Designing a minibinder for a Mop domain-containing protein

Target, from a Gemmatimonadota bacterium: MTPENLFRVDLPAGDGVKTVRVGSIALVVMTDRTGPAVVAVPPTDIFVSREPLPSSARNVFKGRVTGMAIEHRGAGVHVRADMGGVELVAAVTAEAAQDLALNPGGAVVFSFKATAVQVF

Starting binder, 65 residues: MSYVARKLKEEIEKLPDGEAELKKIAEDHLEYLINGGVQKISDVSSKNFWRLYKLVKKLEKEEKQ

Folding the sequences together gives this model.
Amino acid sequence: MTPENLFRVDLPAGDGVKTVRVGSIALVVMTDRTGPAVVAVPPTDIFVSREPLPSSARNVFKGRVTGMAIEHRGAGVHVRADMGGVELVAAVTAEAAQDLALNPGGAVVFSFKATAVQVF
Amino acid sequence: MSYVARKLKEEIEKLPDGEAELKKIAEDHLEYLINGGVQKISDVSSKNFWRLYKLVKKLEKEEKQ
Repeated sequence: MTPENLFRVDLPAGDGVKTVRVGSIALVVMTDRTGPAVVAVPPTDIFVSREPLPSSARNVFKGRVTGMAIEHRGAGVHVRADMGGVELVAAVTAEAAQDLALNPGGAVVFSFKATAVQVF
Repeated sequence: MSYVARKLKEEIEKLPDGEAELKKIAEDHLEYLINGGVQKISDVSSKNFWRLYKLVKKLEKEEKQ
């Protein structure tokens, strides 16, 4: 389990799909839990693109790349982006990062399903 | 200390004075390799990031031999 993309939240009452504020952004989460919790978004569950794309993902955030890191003994890189004051980290292959021309300062879109958000 | 960490340390020591950015990100990665924990993500130029990436993957390949 990666320590990235962890947020303390107060989950609202409601069925299934809920929205919860994390700083200036609204996360869409599928859970029956209510009250204080920690939510996590695994970096491998985040889809990275340069523009928003039609998909089933309910979480779609535009932002700017703030940094990149190398996965040890893997083919991937970690991409950190600022989504309106909240930073998220996505894991992509090095090939994808190069194909998308990801670089600090560049525009990026992170997308992920409500079901990808884990609740603890 | 792993093979990759030892060799990366040697490469850092060889870097000329003009490679401050590459040295910084290489030192950050070395710290991760030695100490574990959360990998530090650096705000760095694409050129130097990919130079470090290639070096690290070259060293990992050597380790498997």

The target site includes the strand residues Met68, Ala69, Ile70 and Val77, a loop from Glu71 to Ala75, and a helix bearing Ala94, Ala97 and Gln98. The binder meets it with helices 2 and 3 and the loop between them.

Every structure here is computed, and every binding outcome is inferred from those structures rather than measured. Each mutant changes the parent sequence, meaning the best binder so far, and is compared with it.

Problem: What do Tyr32Phe, Asp43Glu and Tyr53Asn do to the starting binder?

Solution: Predicted binding is weaker, with no reliable pose. In the parent sequence, Tyr53 rests against target Ile70, Val77 and Ala94, a nonpolar patch that small, polar asparagine probably covers poorly.

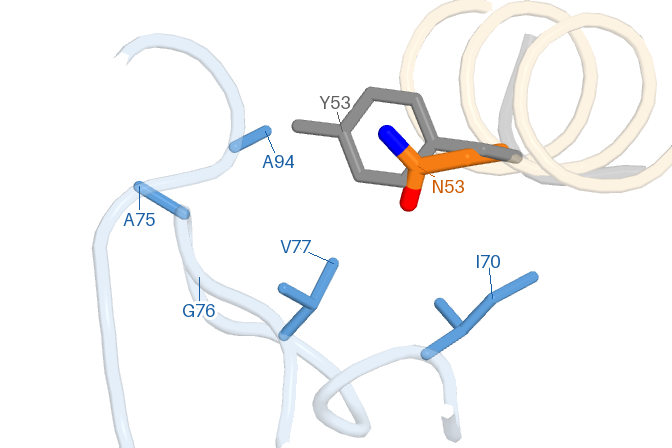
Tyr53Asn is shown with the old side chain gray, the new one orange, and target residues including Ile70, Val77 and Ala94 blue. Here and below, any dashes link polar atoms that lie close in one sampled model; the text counts only contacts that most of the models share.

Problem: How do Lys40Leu, Asp43Ser and Lys57Arg fare?

Solution: Predicted binding is about the same, so the parent sequence stays. Leu40 meets target Met68 and Arg80, and Arg57 adds a hydrogen bond to the target's Gly76 backbone. Packing lost by binder Gln39 and Ile41 may offset these gains.

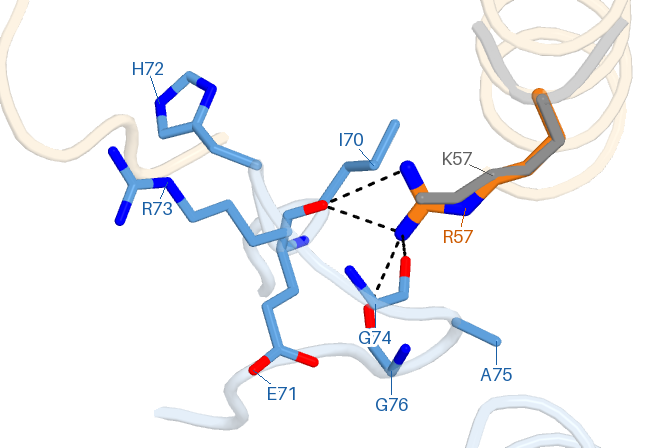
Lys57Arg is shown beside target Glu71, Gly74 and Gly76.

Problem: What follows from Ser42Tyr, Asp43Ser and Val56Leu?

Solution: Predicted binding is much stronger, and this mutant becomes the parent sequence. In the binder loop, Tyr42 makes a backbone-to-backbone hydrogen bond with target Met68, and Ser43 bonds to the backbone of target Thr66. Leu56 covers target Ile70, as valine did. Fastening the loop to the strand may outweigh packing lost by binder His29 and Tyr32, though no single change can take the credit.

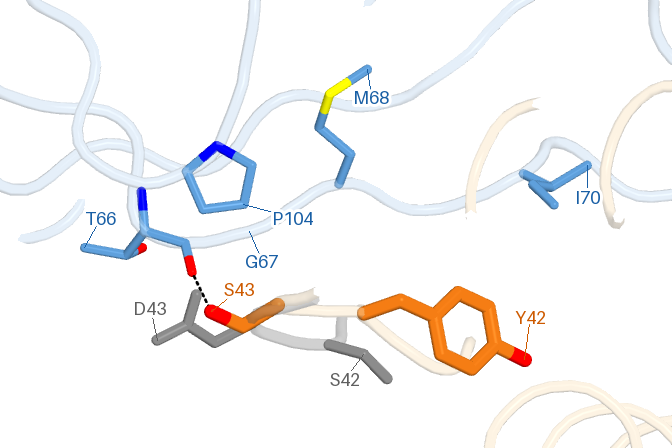
Ser42Tyr and Asp43Ser appear with target Thr66, Gly67 and Met68.

Problem: What happens with His29Met, Trp50Leu and Tyr53Trp?

Solution: The mutant is far less likely to bind, by the model, and its placement is uncertain. The original Trp50 spans target Met68, Val77, Ala94, Ala97 and Gln98. Leucine may be too small to bridge strands and helix, while tryptophan may crowd position 53.

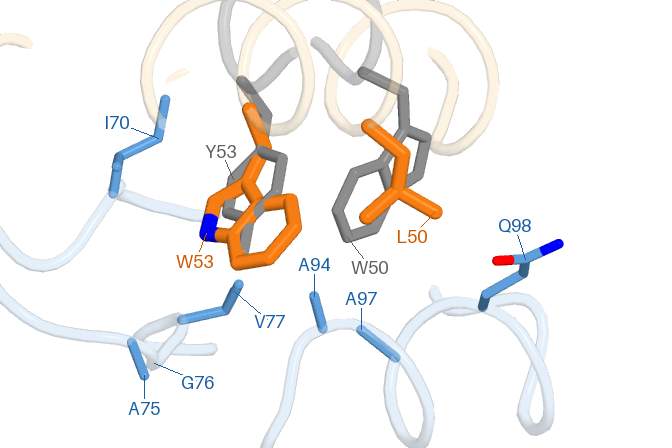
Tyr53Trp and Trp50Leu appear with target Ile70, Val77 and Ala94.

Problem: How does the binder respond to Lys40Arg, Phe49Tyr and Lys57Arg?

Solution: Predicted binding is much weaker, and no dependable complex emerges. Binder Phe49 lies on target Met68, Ala69, Ile70 and Val77, where burying a hydroxyl could be costly. Arg57 is a less likely cause, having appeared in a neutral mutant.

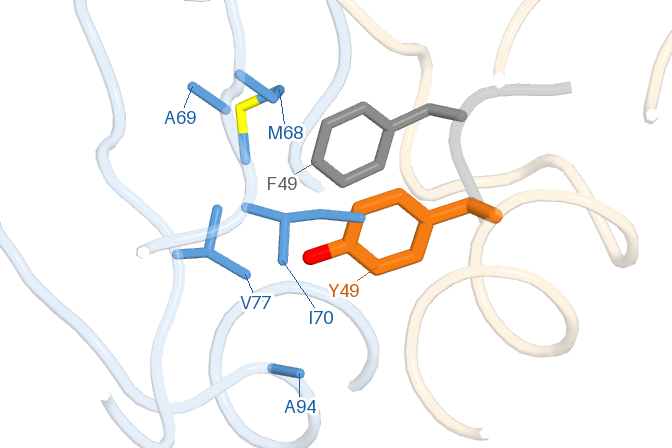
Phe49Tyr is shown with target Met68, Ile70 and Val77.

Problem: What is the effect of Val4Leu, Leu56Phe and Glu60Phe?

Solution: Binding becomes far less likely by the model, which finds no convincing pose. Phenylalanine cannot reproduce the side-chain hydrogen bond from Glu60 to the target's Arg73 backbone, and a ring at 56 may fit poorly against target Ile70.

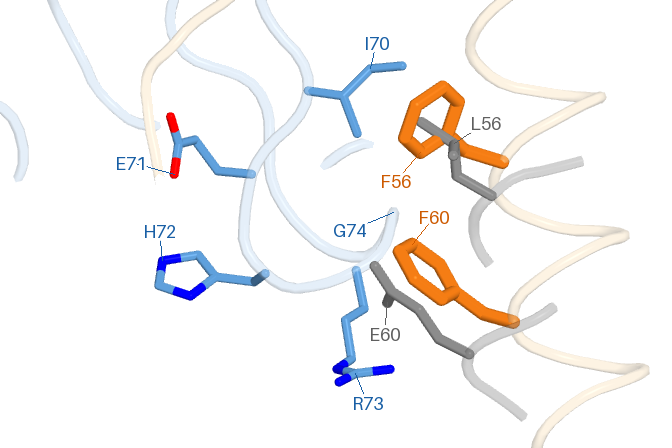
Glu60Phe and Leu56Phe appear beside target Ile70 and Arg73.

Problem: Where do Tyr42Phe, Leu56Phe and Glu63Pro lead?

Solution: Predicted binding weakens sharply, leaving no trustworthy pose. Proline removes Glu63's salt bridge to target Arg73 and may fray helix 3. Phe42 could in principle keep its backbone bond, while Phe56 again adds bulk.

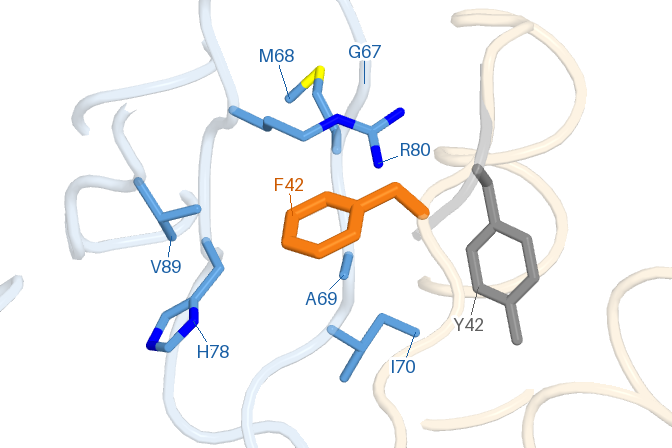
Tyr42Phe is shown with target Met68, Ala69 and Arg80.

Problem: What about Tyr42Leu, Trp50Phe and Glu60Ala?

Solution: The model rates binding much less likely and cannot settle on a placement. Phenylalanine offers less surface than Trp50, and alanine lacks Glu60's reach toward target Arg73. Either loss could contribute.

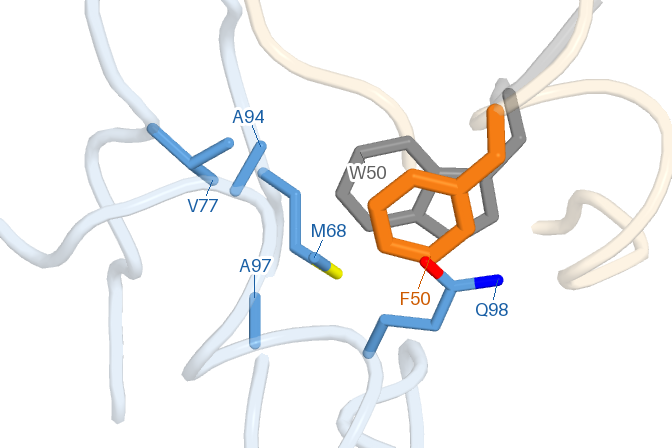
Trp50Phe appears with target Val77, Ala94 and Gln98.

Problem: How do Leu33Ile, Tyr42Gln and Leu52Lys affect binding?

Solution: Predicted binding is far weaker, without a credible pose. Binder Leu52 sits against target Ile70, so lysine plausibly brings an unwelcome charge to a hydrophobic contact.

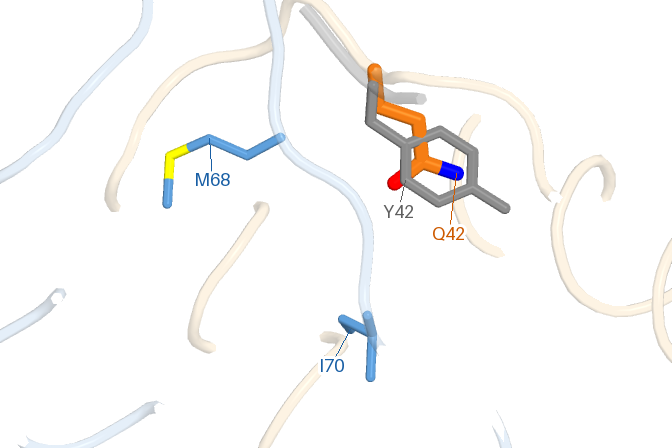
Tyr42Gln is shown near target Met68 and Ile70.

Problem: What comes of Ile25Phe, Ile41Asn and Leu56Ile?

Solution: Predicted binding is weaker. Asn41 retains target Arg80 but loses isoleucine's contacts with target Gly67 and Met68. Binder Trp50 also leaves that methionine, and Ser43 loses its hydrogen bond. New packing, including Phe25 on target Ile70, apparently fails to compensate.

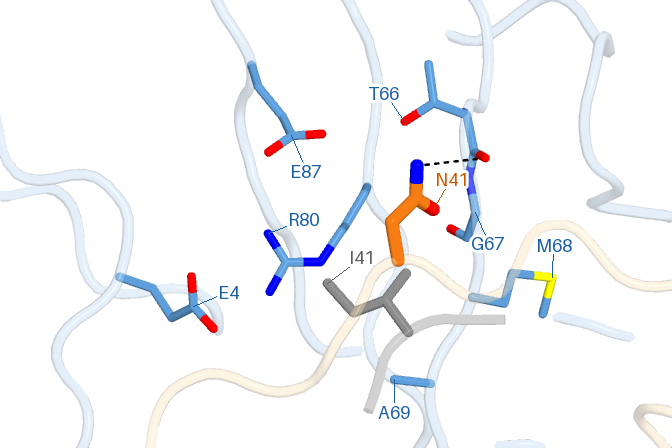
Ile41Asn appears with target Gly67, Met68 and Arg80.

Problem: What comes of Ile41His, Val44Thr and Leu56Ile?

Solution: Predicted binding is stronger, making this the new parent sequence. His41 keeps isoleucine's contacts with target Gly67, Met68 and Arg80 and adds Ala69, perhaps because its flat ring suits the strand. Binder His29 rejoins position 56 on target Ile70, Thr44 only grazes target Pro104, and Ser43 loses its hydrogen bond. The preceding mutant also carries Ile56, so that change alone is unlikely to explain the gain.

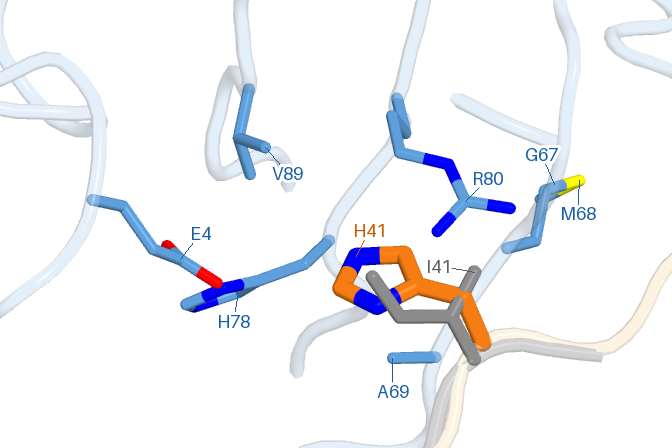
Ile41His appears with target Gly67, Met68, Ala69 and Arg80.

Problem: How does a mutant with Ile25Phe, Ser46Gln and Tyr53Leu compare?

Solution: It is much less likely to bind, by the model, and has no clear pose. In the parent sequence, Tyr53 combines nonpolar packing with a hydrogen bond to the target's Ala75 backbone. Losing both ring and hydroxyl probably hurts.

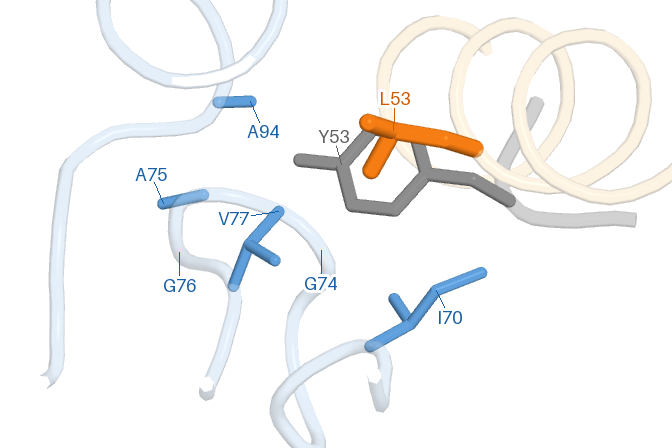
Tyr53Leu is shown with target Ile70, Ala75 and Val77.

Problem: What do Thr44Ser, Leu52Lys and Glu63Thr bring?

Solution: Predicted binding is far weaker, and the arrangement is unresolved. Likely causes are the charge introduced beside target Ile70 and the removal of the salt bridge to target Arg73.

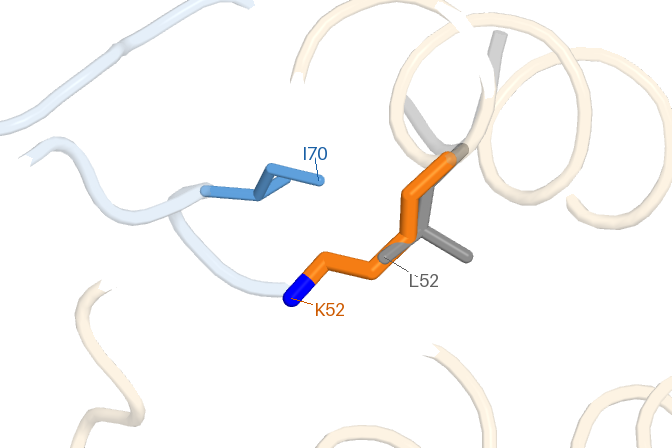
Leu52Lys is shown beside target Ile70.

Problem: What results from Phe49Met, Trp50Leu and Leu52Phe?

Solution: By the model, binding is much less likely, with no secure placement. Two aromatic side chains that cover target Val77 and its surroundings are gone, and a ring at 52 presumably cannot stand in for them.

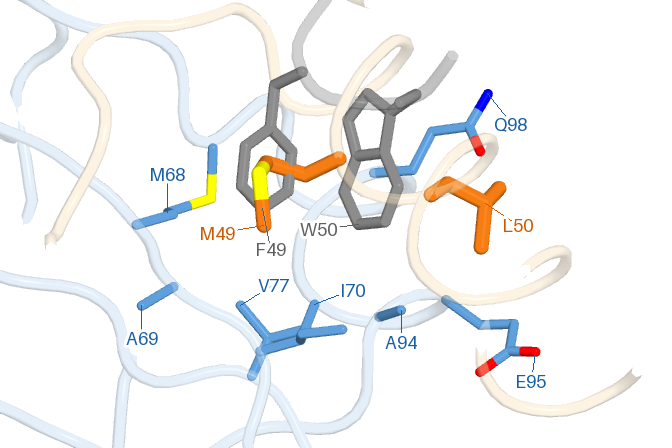
Trp50Leu and Phe49Met appear with target Met68, Val77 and Ala94.

Problem: How do Tyr42Val, Ser43Asn and Leu52Ala fare?

Solution: Predicted binding is weaker. Val42 preserves the backbone bond to target Met68, showing that this bond does not require tyrosine. However, Ala52 hardly reaches target Ile70 and binder Ile56 loses contact with it, suggesting that thinner packing is the cost.

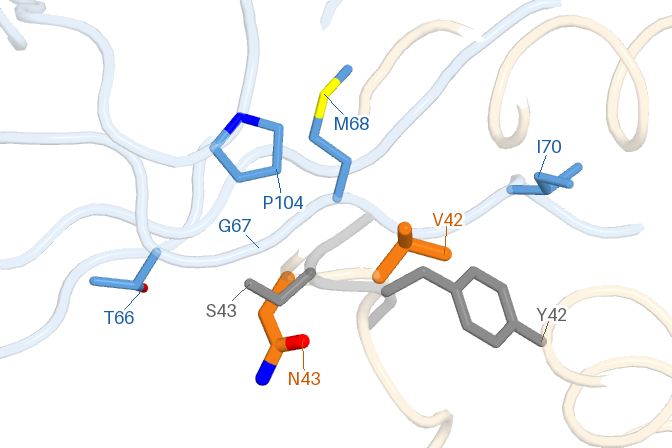
Tyr42Val and Ser43Asn appear with target Thr66, Met68 and Pro104.

Problem: What happens with Ser46Ile, Phe49Trp and Tyr53Phe?

Solution: Predicted binding is much weaker. Trp49 adds a hydrogen bond to the target's Met68 backbone, and Ile46 meets target Asn103. Yet Phe53 cannot bond to target Ala75, and both it and Trp50 lose target Val77. The larger ring at 49 may displace its neighbours.

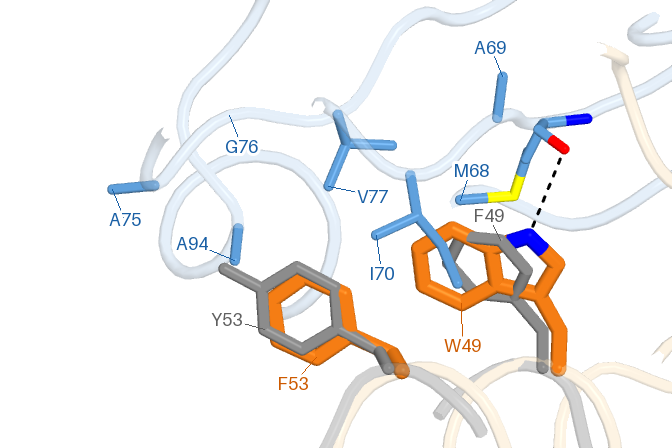
Phe49Trp and Tyr53Phe appear with target Met68, Ala75 and Val77.

Problem: What is the effect of Leu52Val, Glu60Asp and Glu63Lys?

Solution: The mutant is far less likely to bind, by the model. Both Asp60 and Lys63 let go of target Arg73, probably through shorter reach and reversed charge, respectively. Val52 still meets target Ile70, but Ile56 does not, and Lys57 loses its bond to target Glu71.

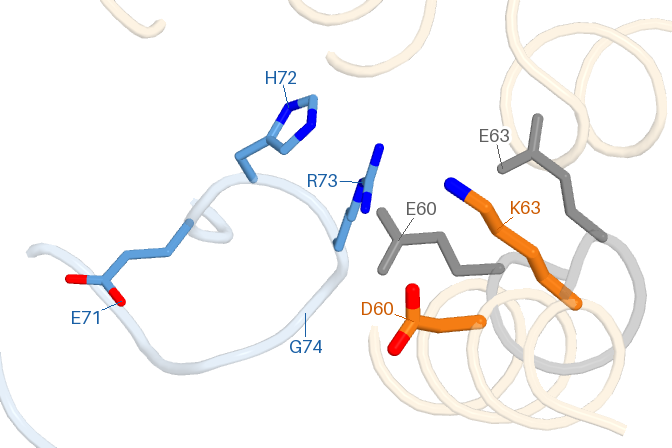
Glu60Asp and Glu63Lys are shown beside target His72 and Arg73.

Problem: What follows from His41Ala, Leu52Met and Glu63Pro?

Solution: Predicted binding is much weaker. Ala41 gives up target Ala69 and Pro63 loses the salt bridge to target Arg73, while Met52 stays on target Ile70. The two losses, perhaps with a disturbed helix end, may account for the drop.

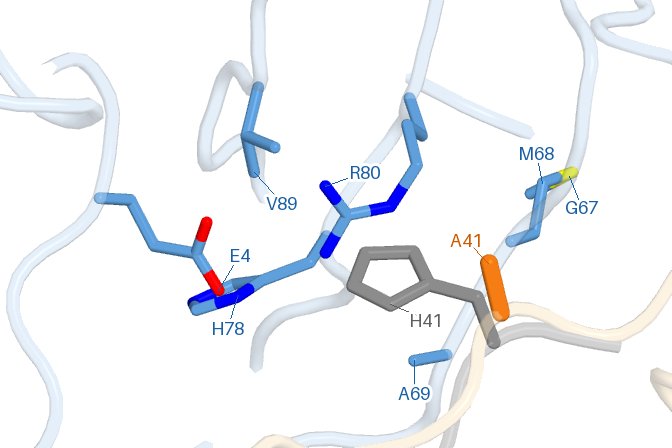
His41Ala appears with target Met68, Ala69 and Arg80.

The best design overall carries Ile41His, Ser42Tyr, Asp43Ser, Val44Thr and Val56Ile. Its interface is confidently modelled, and its predicted binding is much stronger than the starting binder's.

Final sequence: MSYVARKLKEEIEKLPDGEAELKKIAEDHLEYLINGGVQKHYSTSSKNFWRLYKLIKKLEKEEKQ

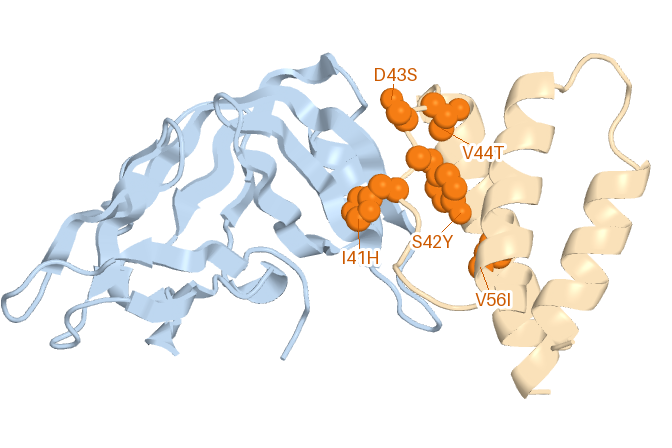
The final complex shows the target in pale blue, the binder in pale orange, and side chains that differ from the start as orange spheres.

Because changes come in groups, preferences at single positions are inferences. The predictions favor a binder whose helix 3 lays Phe49, Trp50 and Tyr53 over the surface around target Val77, with the tyrosine hydroxyl available to target Ala75. Aliphatic side chains, leucine at 52 and isoleucine or leucine at 56, suit target Ile70.

On one flank, the predictions favor His41 along the target strand and Tyr42 bonded through its backbone to target Met68, although the contacts do not explain a preference for tyrosine. On the other, they favor a long basic side chain at 57 to reach the target loop's backbone, and glutamates at 60 and 63 for target Arg73. They argue against altering the three aromatics, charging or shrinking position 52, placing a ring at 56, and giving up either glutamate.